Designing a minibinder against a DUF1488 protein

The target was a DUF1488 domain-containing protein from Burkholderiaceae.

Target sequence: MADTIEGIWVVHLDGHEAVKFGIKVDSVHHFCVVSKKVLHELSPSGGHKSDLVQEFEQHRELIYEKAAAAIRGGLRGEPLQLNAEVFAS

Starting binder: HPSSRRRIIINIPPARLGGGGEDEDAVADRRARIIVRDADGNVRSVTRPMRASWRRIDRAIDRVMRRFLDEDDPSPDDIAEFLIRRASQ

Predicted starting complex, target first:
Amino acid sequence: MADTIEGIWVVHLDGHEAVKFGIKVDSVHHFCVVSKKVLHELSPSGGHKSDLVQEFEQHRELIYEKAAAAIRGGLRGEPLQLNAEVFAS
Amino acid sequence: HPSSRRRIIINIPPARLGGGGEDEDAVADRRARIIVRDADGNVRSVTRPMRASWRRIDRAIDRVMRRFLDEDDPSPDDIAEFLIRRASQ
């Protein structure tokens, strides 16, 4: 399955830190959000990653896989919130 | 993976004015950094000042994502102008 994340994302501070991005699943566009907390949980080492954009890119394929599966399973939202349950699967 | 697709990144760091927690409707001076990486790995970026609330910026980013989702070669200047116009109204 081809990677179809069309990367636009935003970093906010003061409790609003997240990455927003576009994803195409079955020819339909969805707008998604993943929080800093969830991104940190994807990095088992917990290293000195201070850049949310870099952390997102390191898990790009996993994020696509889990988001697409959730969308096909009926998850909806505007924007679609990718919480920890999506990645715990 | 990171090297196979064009990416658009919008980074908006926190407003330095308020210190702690930020009201989503409070208007503040901010900087928006737009980064575009093409399929060849070439990076172009622009940083533009803007004055808007977090909530307006958040909504404007959603419109940026929809406007530029299918663009083959968006310039960071065009993205920044669109973002600032929508957020500043």

All structures and binding changes here came from computational predictions, not measurements.

The first variant, Ile61Thr with Arg66Val in the binder's second helix, scored far below the starting design, which remained the baseline. Ile61 had grazed target Lys20, while Arg66 had rested against target Phe31 and formed a salt bridge with Glu78. No reliable bound arrangement emerged, and neither replacement could be blamed alone.

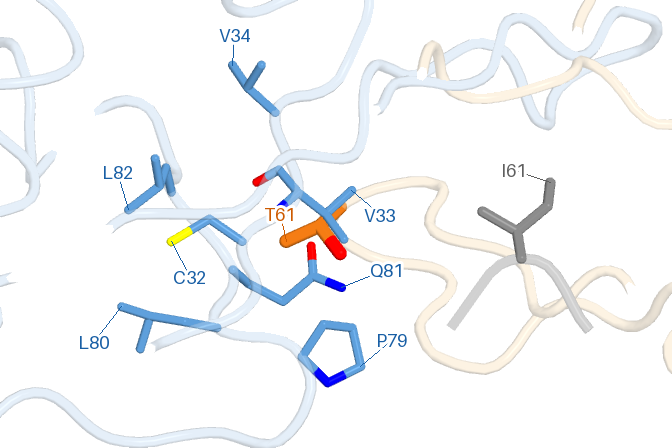
Ile61Thr on the earlier pose, near target Val33 and Leu80, with the old side chain gray, the new one orange and target residues blue. Each close-up shows one of several predicted models, with close polar atoms joined by dashes; the text goes by what most predictions agree on, which may be fewer bonds.

Ile12Val with Pro13Thr, in the first strand, was predicted to bind more tightly and became the baseline. Val12 kept a light touch on target His12 and added one on Leu13, while binder position 13 made no lasting contact either way. Threonine suits a strand better than proline, which may have contributed.

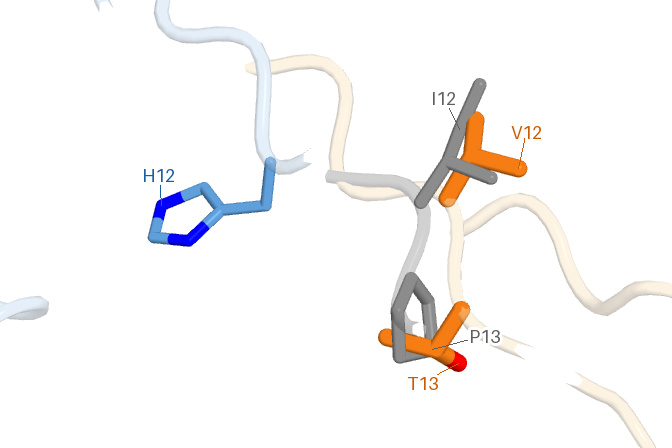
Ile12Val and Pro13Thr on the new pose, beside target His12.

Pro14Ala left predicted binding about unchanged and was not kept. Proline, in the first strand, had lain against target Asp14. Alanine made a backbone hydrogen bond to it instead, apparently an even trade.

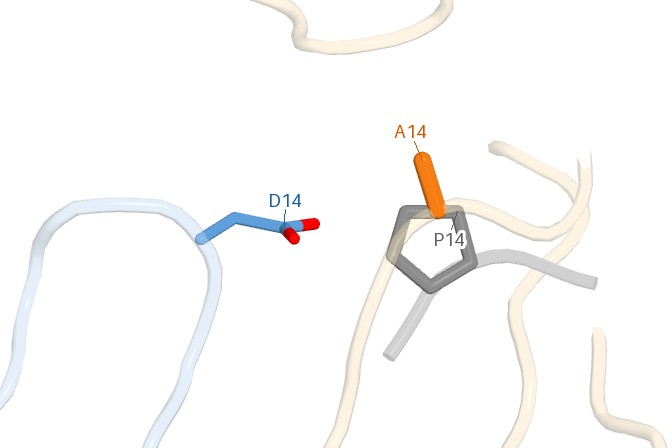
Pro14Ala beside target Asp14.

Pro14Tyr improved predicted binding and was carried forward. Tyrosine gave up the packing on target Asp14 and only brushed Leu13, but binder Asp62 gained contact with target Phe31. Since alanine had not helped, the benefit probably came from tyrosine itself more than from removing proline.

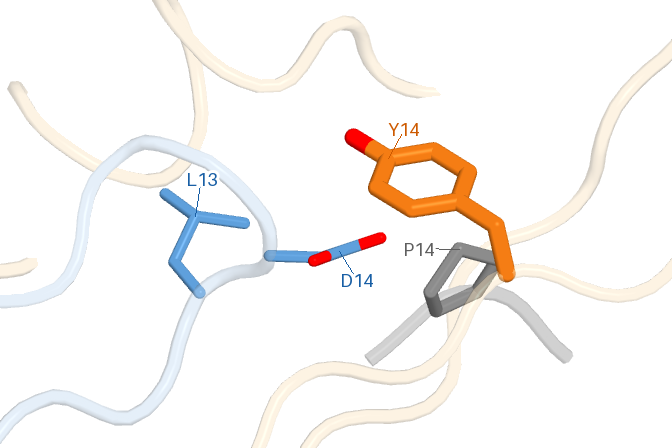
Pro14Tyr with target Leu13 and Asp14.

Ala15Val in a loop, with Pro49Ile in the third strand, was expected to hurt and was dropped. Neither position had a consistent target contact before or after, so the contacts did not explain this.

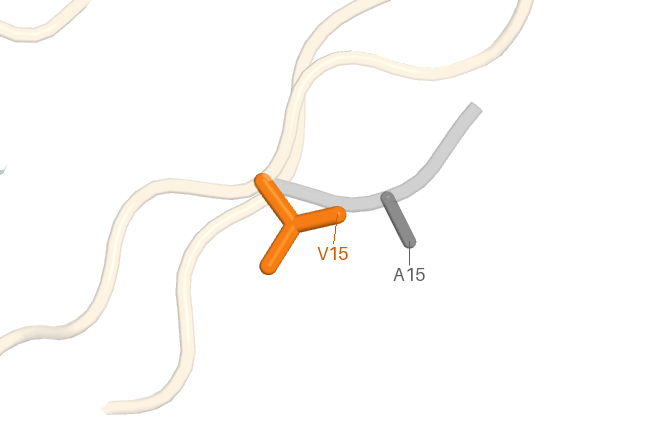
Ala15Val, with no target residue close enough to draw.

Ile10Ser with Asp58Gln sharply reduced predicted binding, leaving no dependable pose. Ile10, in the first strand, had packed against target Trp9 and made backbone hydrogen bonds with Val10 and His12. Asp58, in the second helix, had paired with target Lys20. Losing the hydrophobic side chain, the negative charge or both could have been responsible.

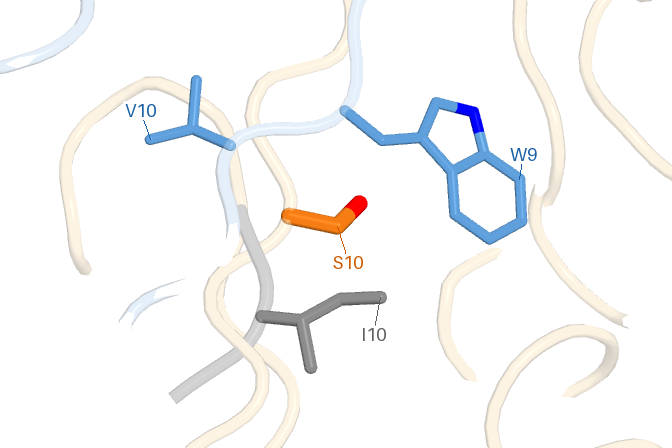
Ile10Ser on the earlier pose, with target Trp9 and Val10.

Val64Glu, in the second helix, was predicted to destabilize the complex. Valine had sat against target Trp9, whereas glutamate found no regular partner. The binder shifted, and its Ile8 lost both Trp9 packing and a backbone bond to target Val10, gaining one to Glu6. A charge probably suited this aromatic surface poorly.

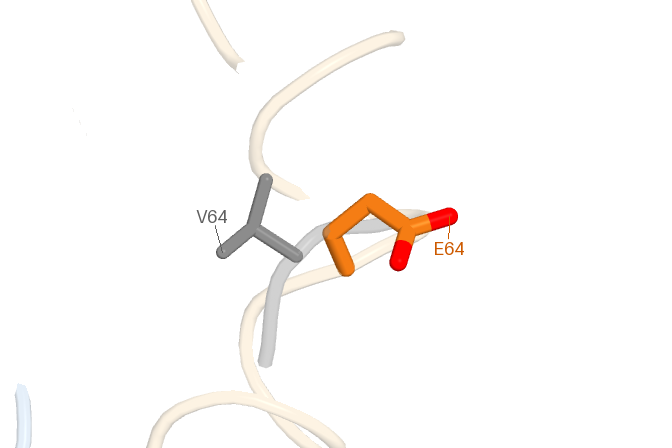
Val64Glu on the new pose, with no target residue in drawing range.

Ile10Ser with Arg66Lys scored far below the baseline. Serine only skimmed target Ile8 and Trp9, and the backbone bonds at binder position 10 vanished as the pose moved. Lysine retained target Phe31 but lost arginine's hydrogen bond to the Glu78 backbone. The recurrence of Ile10Ser cast suspicion on it without isolating it.

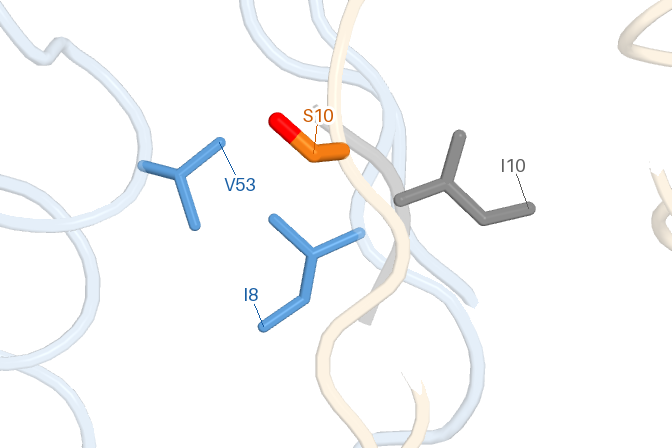
Ile10Ser on the new pose, with target Ile8 and Val53.

Arg33Ile made no appreciable difference to predicted binding and was set aside. Neither side chain engaged the target from this position in the second strand.

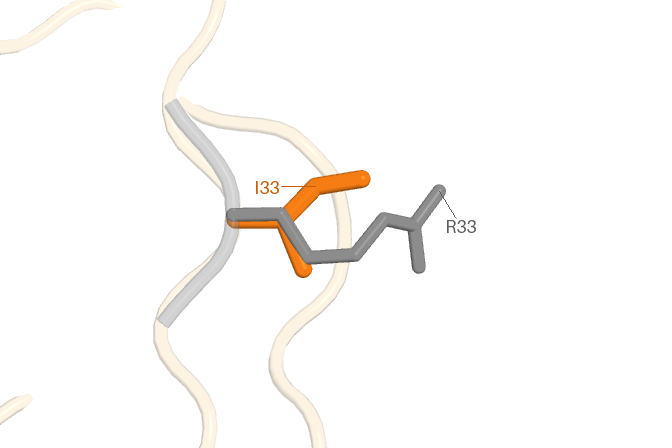
Arg33Ile, with no target residue nearby.

Ile8Tyr with Arg66Leu was predicted to stabilize the complex and became the baseline. Tyrosine preserved the first strand's backbone bonds to target Ile8 and Val10 and its packing on Trp9. Leucine stayed against target Phe31 without the bond to Glu78. Binder Ile9 gained contact with target Val10, and binder Ile57 and Asp58 with target Leu13, although Ile61 lost target Trp9 and Asp62 lost Phe31. An aromatic ring beside tryptophan and a nonpolar chain beside phenylalanine were both plausible contributors.

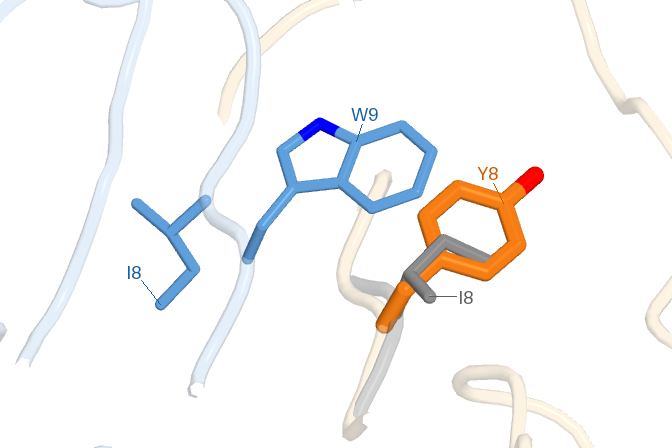
Ile8Tyr with target Ile8 and Trp9.

Ser3Glu with Val64Ile was predicted to bind more weakly. Ser3, in the opening loop, had lightly touched target Ile5 and Gly7, which glutamate did not. Ile64 still met target Trp9, now joined by binder Ile61 and Pro74, but binder Ile9 lost target Val10. Either the new charge or the extra bulk might have been unfavorable.

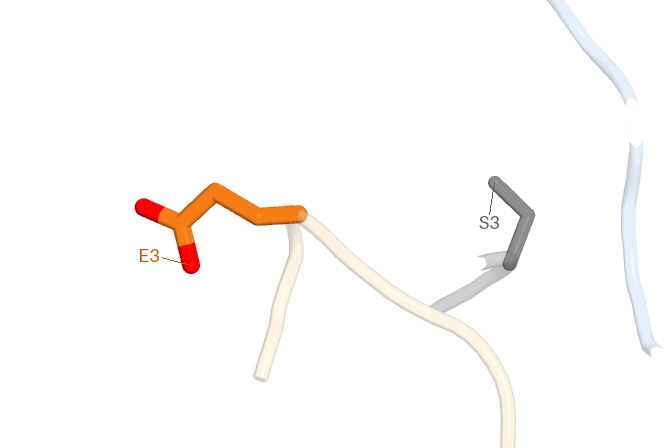
Ser3Glu on the new pose, with no target residue close by.

Ile10Pro with Trp54Lys was expected to hurt badly, and the binder could not be placed with confidence. Proline lacks the amide hydrogen needed for the strand pairing that Ile10 had made. Lysine removed a broad ring in the second helix that had covered target Leu13 and His16. Either loss could have mattered.

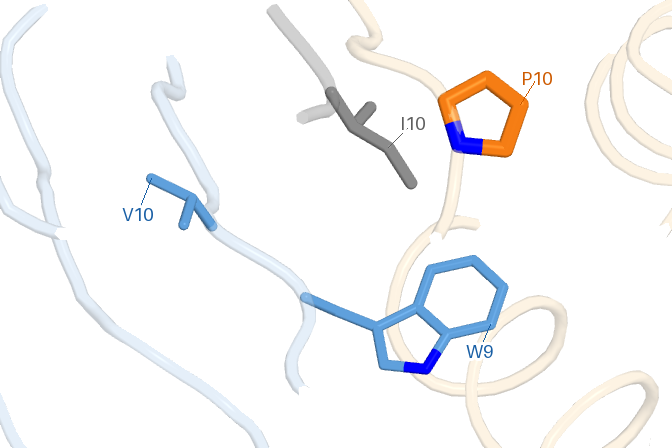
Ile10Pro on the earlier pose, with target Trp9 and Val10.

With Pro2His and Ile10Gly, predicted binding fell steeply. Binder position 2 had no stable contact in either form. Gly10 kept a backbone bond to target Val10 but lost Trp9 and His12. Binder Val12 moved onto target Trp9 and Val10, suggesting that the strand had slipped out of register without the isoleucine side chain.

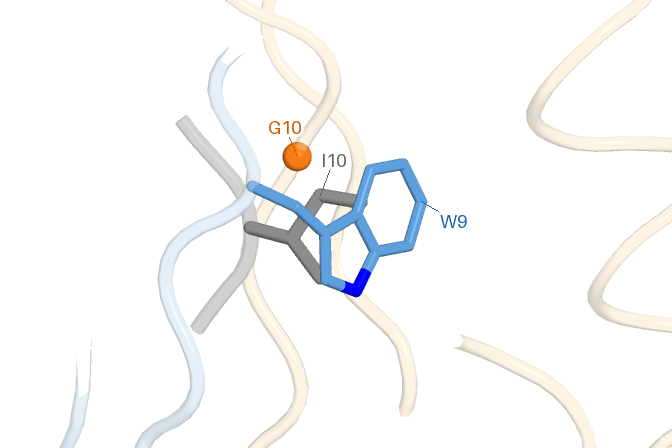
Ile10Gly on the new pose, with target Trp9.

Arg6His with Asn11His scored about level with the baseline and was not adopted. Binder His6, just before the first strand, kept the backbone bond to target Ile8, and binder His11 still lay against target His12. Binder Asp58 lost target Leu13 at no evident cost. Backbone bonds can survive a change of side chain, which may explain the tolerance at position 6.

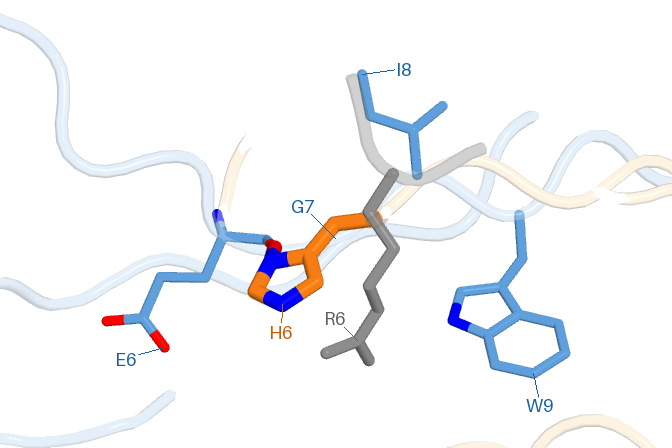
Arg6His with target Glu6, Gly7, Ile8 and Trp9.

Tyr8Ala with Trp54Lys was predicted to bind much more weakly. Ala8 retained target Trp9 and Val10 but lost the backbone bond to target Ile8, as did binder Arg6 in the shifted pose. Lys54 kept target Leu13 and exchanged His16 for Asp14. Removing both large rings probably loosened the fit, though their shares could not be separated.

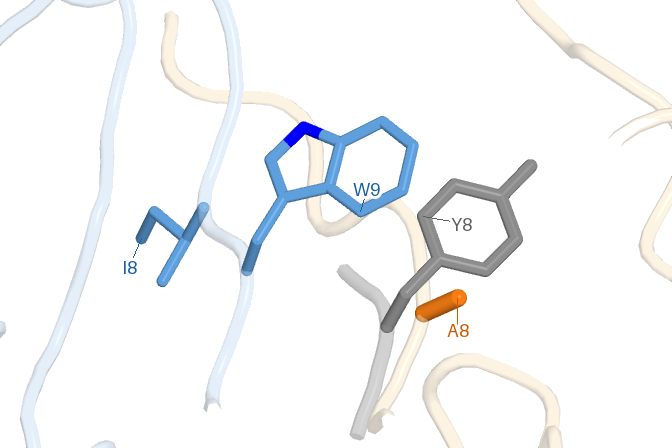
Tyr8Ala with target Ile8 and Trp9.

Tyr8Ile with Val12Ile, restoring two starting residues, greatly reduced predicted binding. Both kept their backbone bonds and their packing, on target Trp9 and Leu13 respectively. Binder Ile57 lost target Leu13, while binder Arg7 gained a salt bridge to target Glu57. These modest changes did not explain so large a drop, but the result suggested that Tyr8, Val12 or both mattered.

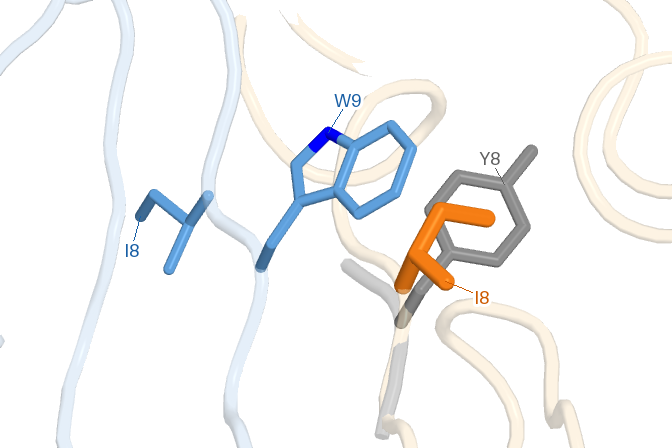
Tyr8Ile with target Ile8 and Trp9.

Ile10Thr with Asp62Lys scored far below the baseline and gave no trustworthy pose. Threonine is branched like isoleucine but offers target Trp9 less nonpolar surface. Binder Asp62 had touched target Pro79 and formed a salt bridge with Lys20, so reversing its charge may have added repulsion.

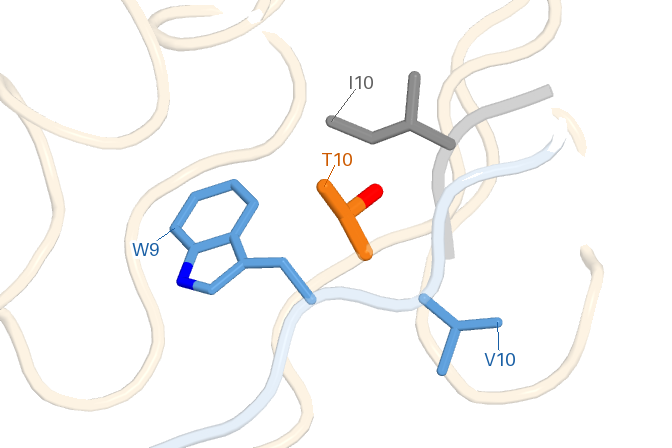
Ile10Thr on the earlier pose, with target Trp9 and Val10.

Ile10Met alone was predicted to destabilize the complex severely. Methionine merely grazed target Ile8 and Val10, losing the Trp9 packing and the backbone bonds to Val10 and His12. The binder moved, and its Arg6 and Arg7 lost their hold on target Ile8. Hydrophobicity alone was apparently insufficient, and the site seemed to need isoleucine's branched, strand-favoring shape as well.

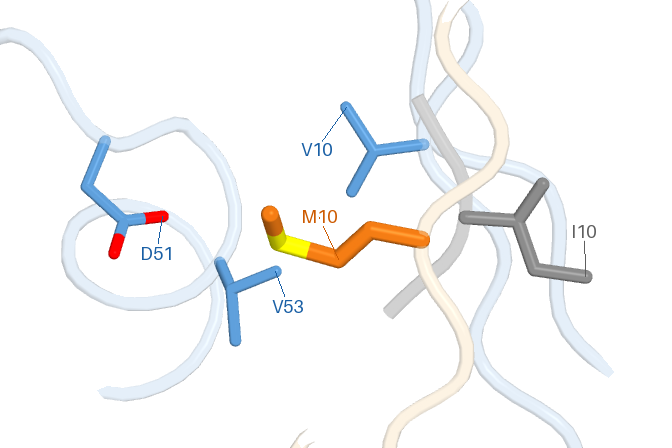
Ile10Met on the new pose, with target Val10, Asp51 and Val53.

Glu24Asp with Leu66Arg reduced predicted binding. Binder position 24, in the first helix, had no persistent contact before or after. Arg66 kept target Phe31 and formed a salt bridge with Glu78, yet binder Ile9 lost target Val10, and binder Ile57 and Asp58 lost target Leu13. Those contacts had arrived in the variant that introduced Leu66, hinting that leucine supported better packing overall.

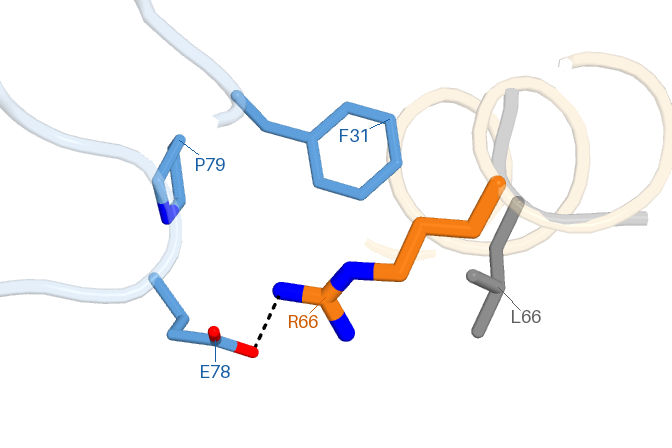
Leu66Arg with target Phe31, Glu78 and Pro79.

The best design carried Ile8Tyr, Ile12Val, Pro13Thr, Pro14Tyr and Arg66Leu. It was predicted to bind far more tightly than the start, with a confidently modelled interface.

Final binder: HPSSRRRYIINVTYARLGGGGEDEDAVADRRARIIVRDADGNVRSVTRPMRASWRRIDRAIDRVMLRFLDEDDPSPDDIAEFLIRRASQ

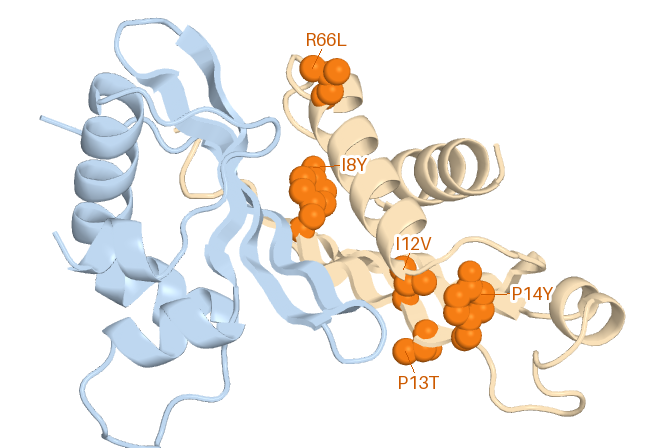
The final complex, with the target pale blue, the binder pale orange and side chains that differ from the start as orange spheres.

The predictions favored a binder whose residues 6, 8, 10 and 12 paired through their backbones with target Ile8, Val10 and His12. The clearest side-chain requirement was branched, nonpolar Ile10 against target Trp9. Every variant that replaced it scored far lower, although only methionine was tested alone. Binder Tyr8 and Val12 were jointly preferred over isoleucines, and Tyr14 helped on its own despite little direct contact.

On the binder's second helix, the favored design placed aromatic Trp54 against target Leu13 and His16, and acidic Asp58 and Asp62 beside target Lys20. Nonpolar Ile57, Ile61, Val64, Met65 and Leu66, with Leu69 just beyond, covered a target surface including Trp9, Leu13 and Phe31. The predictions argued against disturbing the strand pairing or putting glutamate at binder position 64. Less directly, because those replacements came in pairs, they also disfavored removing Trp54 or either acid, or trading Leu66 for a salt-bridging arginine.